User: A flat, greasy patch with charged arginines and exposed backbone close by is an awkward thing to bind: a binder has to bury oily side chains there and still satisfy the polar groups at the rim. That is the problem on PhnH, a phosphonate C-P lyase system protein from Pseudomonadota, and the starting binder is a nanobody.
Target, PhnH: MSEVTDQDLQAWGPQRQQGVFRQLMRAFSFPGRIETLAGDAALTQTLATLVDSEVTLADPQQLIDALTRQRLQTRMAGAERAQFIVADGGLPPAFEPSLGTLESPELGATILLQVAKLGEGAAWQLSGPGIAASQSLAIAGLDPAWIARRRCWNEGFPLGVDLILIDRSRVLALPRTTSITPVTRITAQGEQ
Starting nanobody: QVQLQESGGGLVQAGGSLRLSCAASGNVFGIVFMGWYRQAPGKEREFVASILMYKMKNYADSVKGRFTISRDNAKNTVYLQMNSLKPEDTAVYYCAVPLMGEEPTGDEDYYWGQGTQVTVSS

Computed backbone of the complex, before any changes:
């Protein structure tokens, strides 16, 4: 049923990678904006676009299948040192990522969090660069400890981590500059 | 607002190398993307290279393997190392960042530098 040939090979095609890179640029420029990738292999396409032999990757929960890991040709590292980390967003964080340094804040990890579904579930309020006033975002299958720990990791700007949330076919980004708070319920008159 | 300042252009013989710099200043918090573009006389501006989140790189097919985008330790400065230069690389090179809060759909959706001339003689 599931074939690993054509869809997996398309993730490494130059035209596909350039398209996904453009979608990631939009996602990072407009945090919380959901980008829909082709097909239903959003994690593989994101990895194929961002990760190669010049970067390090951690996959502490073995979310990446062996063929994909081989094709990435990246160096594996522990989660505390890796530039990119893949993690199950439905479980609480179980590692302390690199936050970078003042002279090299880019060494702060980019964490690819798998979630059940973007656009449904618990609601969050976003604000910061790339967001006009504030924006609502719903996420299903995200343990809220990720948001709490992210706030701690990002307290010492420009140090911190950046998140890419990924479901089956879609992605969005939460750069370290984005403020995230739970949605506060409003009265029945202002309830939407 | 963001200000961008390009430098490093000049005249070079074919096969030579140049390094361009782009320094960003002003309201630079939240800048996640910096790109290099070029415009030859009588042609439209075209994409050359970009860096997302200071570490994720993308290149136009015409420059892959010859050009390298990088970031140094100085904040908000990116470089374009241009090797094996050809006469068709002759252009004004511009650094750009997207405007905040708007989807990039054209030149008016970016902050642009004033450009630096690169001339490659045969």
């Amino acid at each position: 049923m599931s074939e690993v040939t054509d869809q997996d090979l398309q993730a490494w095609g130059p035209q596909r990678q350039q398209g996904v890179f453009r979608q990631l640029m939009r996602a990072f420029s407009f945090p919380g904006r959901i980008e829909t990738l082709a097909g239903d292999a959003a994690l593989t396409q994101t990895l194929a676009t961002l990760v190669d032999s010049e970067v390090t990757l951690a996959d502490p929960q073995q979310l990446i299948d062996a063929l994909t890991r081989q094709r990435l040709q990246t160096r594996m590292a522990g989660a505390e040192r890796a530039q990119f980390i893949v993690a199950d967003g439905g479980l609480p964080p179980a590692f302390e990522p690199s936050l970078g340094t003042l002279e090299s804040p880019e060494l702060g990890a980019t964490i690819l969090l798998q979630v059940a579904k973007l656009g449904e579930g618990a609601a969050w309020q976003l604000s910061g660069p790339g967001i006009a006033a504030s924006q609502s975002l719903a996420i299903a299958g995200l343990d809220p400890a990720w948001i709490a720990r992210r706030r701690c990791w990002n307290e010492g700007f420009p140090l911190g981590v950046d998140l890419i949330l990924i479901d089956r076919s879609r992605v969005l980004a939460l750069p370290r500059t984005t403020s995230i708070t739970p949605v506060t319920r409003i009265t029945a008159q202002g309830e939407q | 607002q963001v200000q961008l300042q390009e430098s490093g252009g000049g005249l070079v013989q074919a096969g030579g190398s140049l390094r361009l710099s782009c320094a960003a200043s002003g309201n630079v918090f939240g800048i996640v993307f910096m790109g290099w573009y070029r415009q030859a006389p009588g042609k439209e501006r075209e994409f050359v290279a970009s860096i997302l989140m200071y570490k994720m790189k993308n290149y136009a097919d015409s420059v892959k393997g010859r050009f390298t985008i990088s970031r140094d330790n100085a904040k908000n400065t990116v470089y374009l190392q241009m090797n094996s230069l050809k006469p068709e690389d002759t252009a004004v090179y511009y650094c750009a960042v997207p405007l905040m809060g708007e989807e990039p759909t054209g030149d008016e959706d970016y902050y642009w530098g004033q450009g630096t001339q690169v001339t490659v003689s045969s």
How does the nanobody meet this site?

Reply: Mostly through its second and third loops, CDR2 and CDR3. In the model, the binder's Leu52, Met53 and Met56 cover oily target residues such as Phe21, Met25, Phe28 and Phe84, while its Lys55 hydrogen-bonds at the rim and its Glu103 forms a salt bridge with the target's Arg33. The binding calls that follow are computed from the interfaces of predicted structures, so nothing here is a measurement. Residues are numbered sequentially along each chain, not by an antibody scheme.

User: Start in CDR2, with one aliphatic side chain replaced by its branched isomer. Does L52I leave the binding affinity of the binder intact?

Reply: Yes, predicted affinity is about the same, and the parent sequence stays as it is. Leu52 sits against the target's Phe21, Leu24, Met25 and Phe28, and Ile52 touches the same four. The two side chains are equally oily and equal in size, which probably explains the tie.

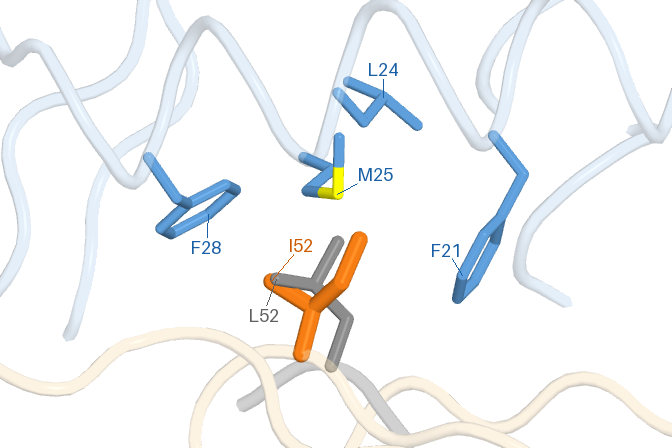
L52I on the binder, with the old side chain in gray, the new one in orange and the target's Phe21, Leu24, Met25 and Phe28 in blue. In every panel, a dashed line is a polar contact in that particular model; some don't hold up in repeat predictions, and the text doesn't count them.

User: Now put an acid at that position. What does L52D do to the interaction with the target?

Reply: It loosens the predicted interaction severely, so Leu52 stays. Leucine's packing on Phe21, Leu24, Met25 and Phe28 has no reliable replacement, because the model finds no dependable placement for this design. The likely reason is that a negative charge is poorly suited to an oily surface.

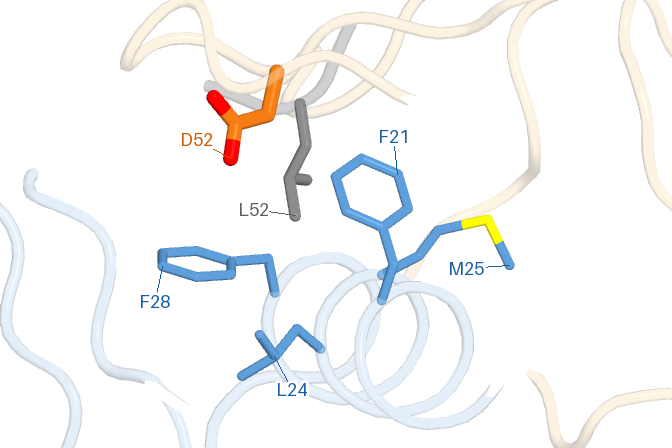
L52D, laid onto the pose of the earlier design, beside the target's Phe21, Leu24, Met25 and Phe28.

User: Tyrosine is aromatic, and so are two of those target residues. Does L52Y raise, lower or preserve binding?

Reply: It lowers predicted binding, again by a wide margin, and the parent sequence is kept. The leucine's four contacts give way to a pose too uncertain to read. Tyrosine is much larger than leucine or isoleucine and carries a hydroxyl, so size or polarity may be to blame; the model doesn't separate them.

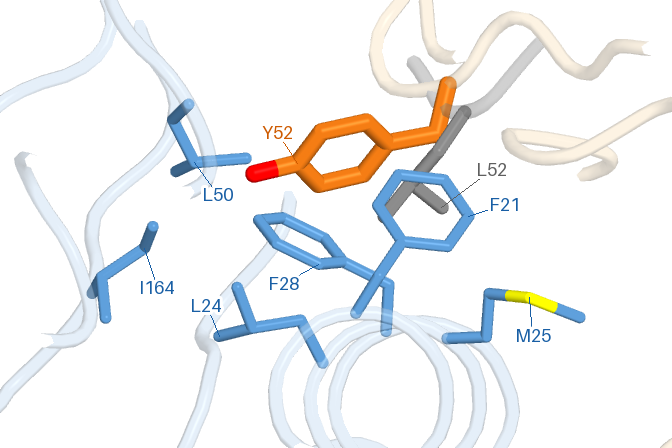
L52Y on the binder, near the target's Phe21, Leu24, Met25 and Phe28.

User: Move along CDR2 to the lysine at 55 and strip off its side chain. Does K55G leave affinity intact?

Reply: No, predicted affinity drops sharply, and Lys55 remains. Its side chain hydrogen-bonds to the backbone of the target's Gln83 and Gly108, and also to Thr110. Glycine has no side chain with which to make any of these bonds, which plausibly accounts for the loss of a trustworthy pose.

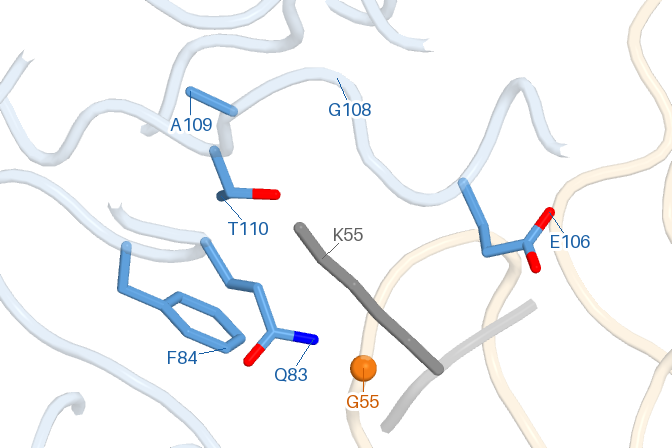
K55G, laid onto the pose of the earlier design, beside the target's Gln83, Gly108 and Thr110.

User: Next is Met53, also in CDR2. What does M53P do to the interaction?

Reply: It loosens it greatly, by prediction, so the methionine stays. Met53 rests on the target's Phe28, Asp162 and Pro175, and with proline the model can't settle on an interface. Proline is shorter and also stiffens the backbone; either could matter, and the contacts don't say which.

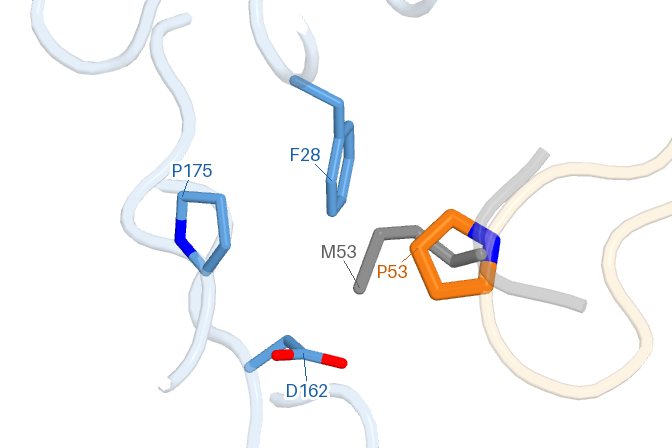
M53P on the binder, near the target's Phe28, Asp162 and Pro175.

User: Back to position 52, this time with a long, positively charged side chain. Does L52K raise, lower or preserve binding?

Reply: It lowers predicted binding by a large step, and Leu52 is retained. The packing on Phe21, Leu24, Met25 and Phe28 is replaced by no convincing arrangement. As with aspartate, a charge among oily residues is the probable problem, whatever its sign.

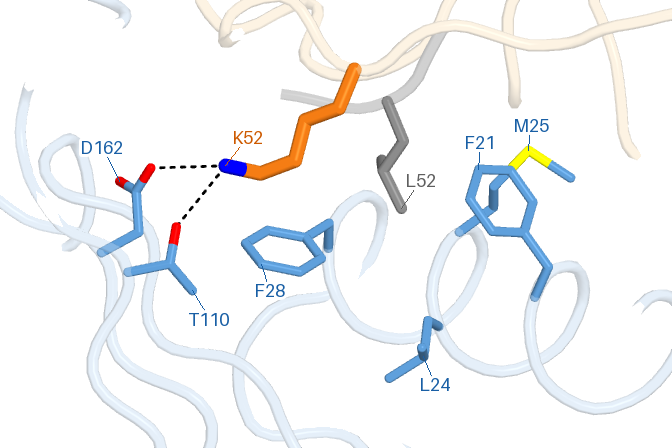
L52K on the binder, near the target's Phe21, Leu24, Met25 and Phe28.

User: Position 53 again, now with a branched aliphatic residue. Does M53I leave affinity intact?

Reply: Yes, predicted affinity is essentially unchanged, and the parent sequence carries on with methionine. Ile53 keeps the contacts with the target's Phe28 and Asp162 but gives up Pro175. Isoleucine is still oily, which may be enough here.

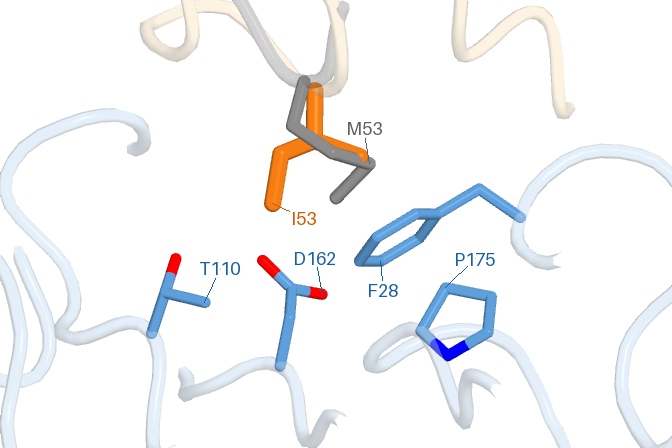
M53I on the binder, near the target's Phe28, Asp162 and Pro175.

User: Lys57 lies near the end of CDR2. What does K57P do to the interaction?

Reply: It loosens the predicted interaction, a clear loss though not among the largest, and Lys57 stays. The lysine makes only slight contact with the target's Phe21 and Glu54, so lost contacts explain little. Proline's rigidity may disturb the loop, but the model gives no firm pose to check that against.

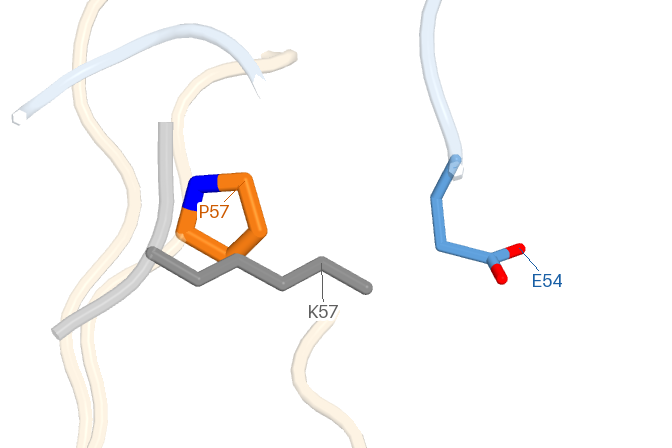
K57P on the binder, near the target's Glu54.

User: Met56 is the other CDR2 methionine. Does M56V, a trim to a shorter oily side chain, raise, lower or preserve binding?

Reply: It lowers predicted binding, and Met56 is kept. The methionine reaches the target's Leu50 and Phe84; with valine, no interface is predicted with confidence. Valine is just as oily in kind but smaller, so lost reach is a reasonable guess.

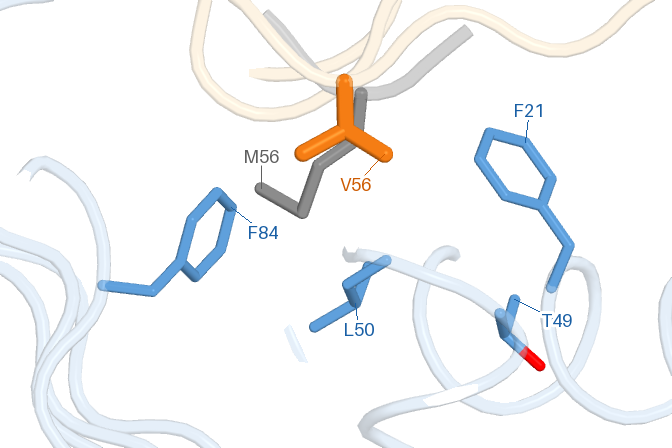
M56V on the binder, near the target's Leu50 and Phe84.

User: Turn to CDR3, where Pro98 sits near the start of the loop. Does P98L leave affinity intact?

Reply: No, predicted affinity actually increases, and by a lot, so P98L joins the parent sequence. The side chain itself changes little: Pro98 grazes the target's Ser29, and Leu98 grazes Ser29 and Met25. The larger change is nearby, where the backbones of the binder's Gly101 and Glu102 now hydrogen-bond to Ser29. Perhaps losing a rigid proline lets the loop settle.

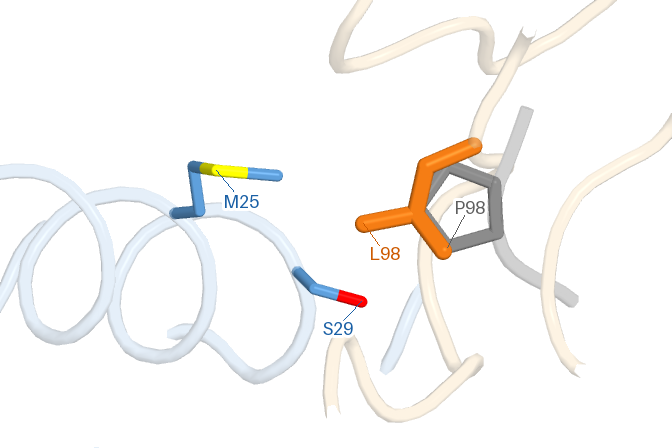
P98L on the binder, near the target's Met25 and Ser29.

User: With Leu98 in place, return to position 56 and go large. What does M56W do to the interaction?

Reply: It loosens it, by prediction, so Met56 stays. Trp56 keeps the target's Phe28, Leu50 and Phe84 and adds Thr110, and the binder's Phe29 and Glu103 also pick up contacts. But Leu52 loses Leu24 and Phe28, and Lys55 loses its bond to the backbone of Gln83. Tryptophan's bulk probably crowds these neighbors.

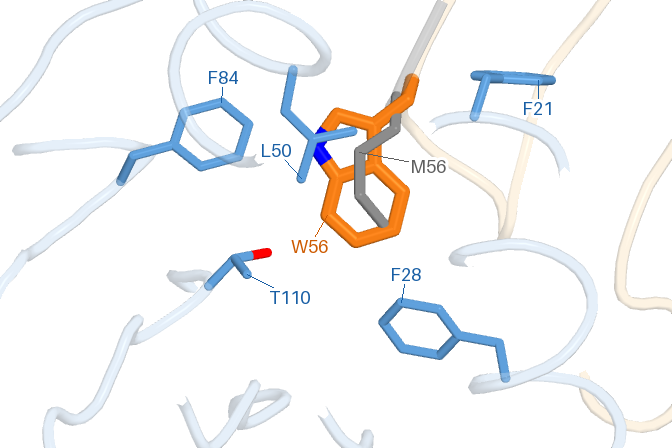
M56W on the binder, near the target's Phe28, Leu50, Phe84 and Thr110.

User: Phe33 is in CDR1 and is a big aromatic. Does cutting it back with F33A raise, lower or preserve binding?

Reply: It raises predicted binding, and F33A is carried forward alongside P98L. On paper this is surprising: Phe33 packs on the target's Phe21 and Met25, while Ala33 only brushes Met25. Elsewhere the binder's Asn58 swaps a hydrogen bond to Gln18 for packing on it, Met100 gains Pro31, and Asn73 loses Pro105. Those contacts don't really explain the gain; relief of crowding is only a possibility.

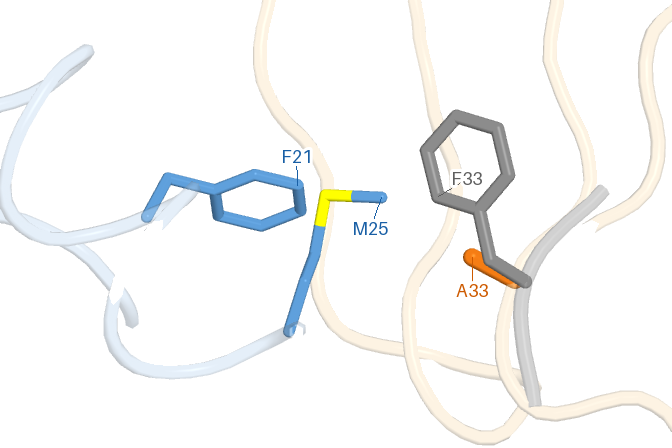
F33A on the binder, near the target's Phe21 and Met25.

User: Gly101 in CDR3 has no side chain at all. Does G101D leave affinity intact?

Reply: No, predicted affinity falls steeply, and the glycine stays. Gly101 bonds through its backbone to the target's Ser29; Asp101 merely skims Ser29, Phe30, Gly130 and Ile131. The backbone bonds from Glu102 to Ser29 and from Tyr59 to Gln18 vanish too, as does Met100's packing on Pro31. The added side chain likely gets in the way, though its charge could also contribute.

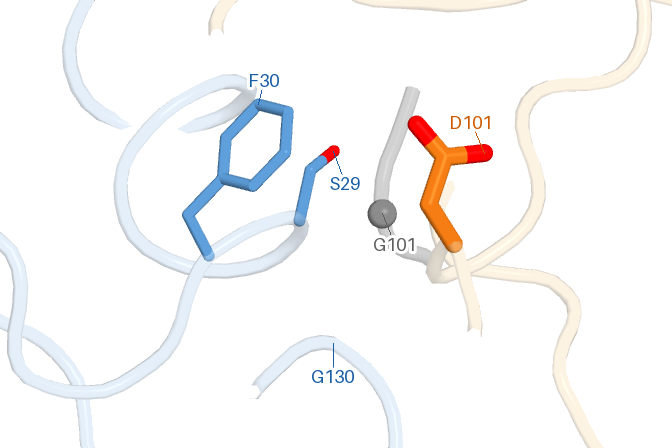
G101D on the binder, near the target's Ser29, Phe30 and Gly130.

User: Next door is Met100, an oily residue that could become an aromatic with a hydroxyl. What does M100Y do to the interaction?

Reply: It tightens the predicted interaction, and M100Y enters the parent sequence with P98L and F33A. Met100 packs on the target's Pro31 and Pro129. Tyr100 keeps both, adds Phe28, Ser29 and Pro175, and hydrogen-bonds to Thr177. A broad aromatic ring with one polar group appears to suit this mixed surface. The binder's Tyr54 and Asn73 also gain Pro105.

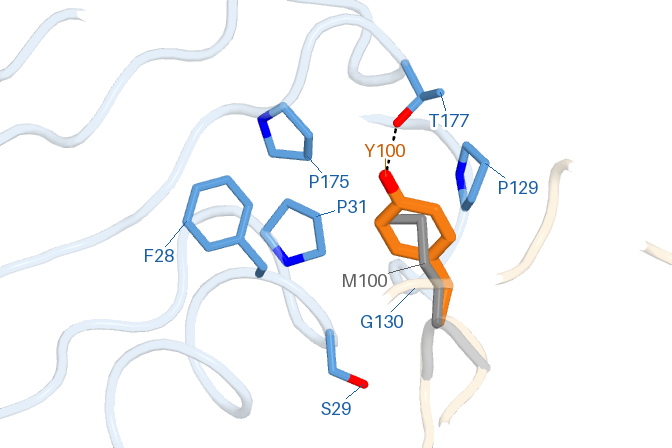
M100Y on the binder, near the target's Phe28, Ser29, Pro31, Pro129, Pro175 and Thr177.

User: Would the same kind of residue serve at 98? Does L98Y raise, lower or preserve binding?

Reply: It lowers predicted binding, so Leu98 stays. Tyr98 still packs on the target's Met25, as Leu98 does, but the losses lie around it: Tyr54 leaves Pro105, Lys55 drops its bond to the backbone of Glu106, and Tyr100 leaves Pro175. Tyrosine's extra size may push the neighboring loops out of place.

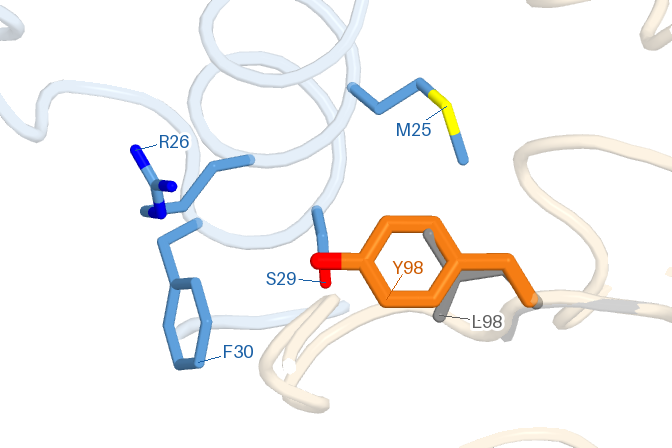
L98Y on the binder, near the target's Met25 and Ser29.

User: Which design stands best overall, then, and what does this target want from a binder?

Reply: The best is the starting nanobody with P98L + F33A + M100Y, predicted to bind far better than the start.
Final nanobody: QVQLQESGGGLVQAGGSLRLSCAASGNVFGIVAMGWYRQAPGKEREFVASILMYKMKNYADSVKGRFTISRDNAKNTVYLQMNSLKPEDTAVYYCAVLLYGEEPTGDEDYYWGQGTQVTVSS

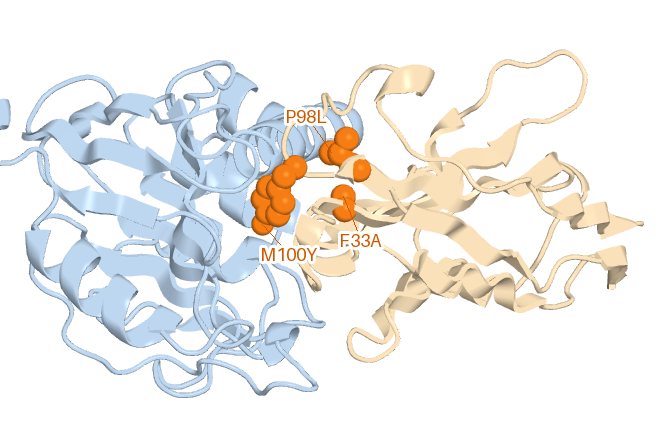
The whole complex, with the target in pale blue, the binder in pale orange and the side chains that differ from the start as orange spheres.

The predictions favor an oily CDR2 core. Position 52 wants a mid-sized aliphatic, leucine or isoleucine, and tolerates neither charge nor tyrosine. Position 53 accepts methionine or isoleucine but not proline. Position 56 favors methionine over both smaller valine and bulkier tryptophan. Between them, Lys55 should keep its side chain for the polar rim, and proline is best avoided at 57.

In CDR3, leucine at 98 is favored over proline and tyrosine, glycine at 101 over aspartate so that the backbone can meet Ser29, and tyrosine over methionine at 100. Glu103, which pairs with the target's Arg26 and Arg33 in the final model, looks useful but is never varied. Alanine at 33 is favored over phenylalanine for reasons the contacts leave open, and it is tested only with Leu98 present. The broader lesson is to match size as well as oiliness, and to judge a mutation by what its neighbors keep or lose. Whether any of these designs truly binds remains unknown.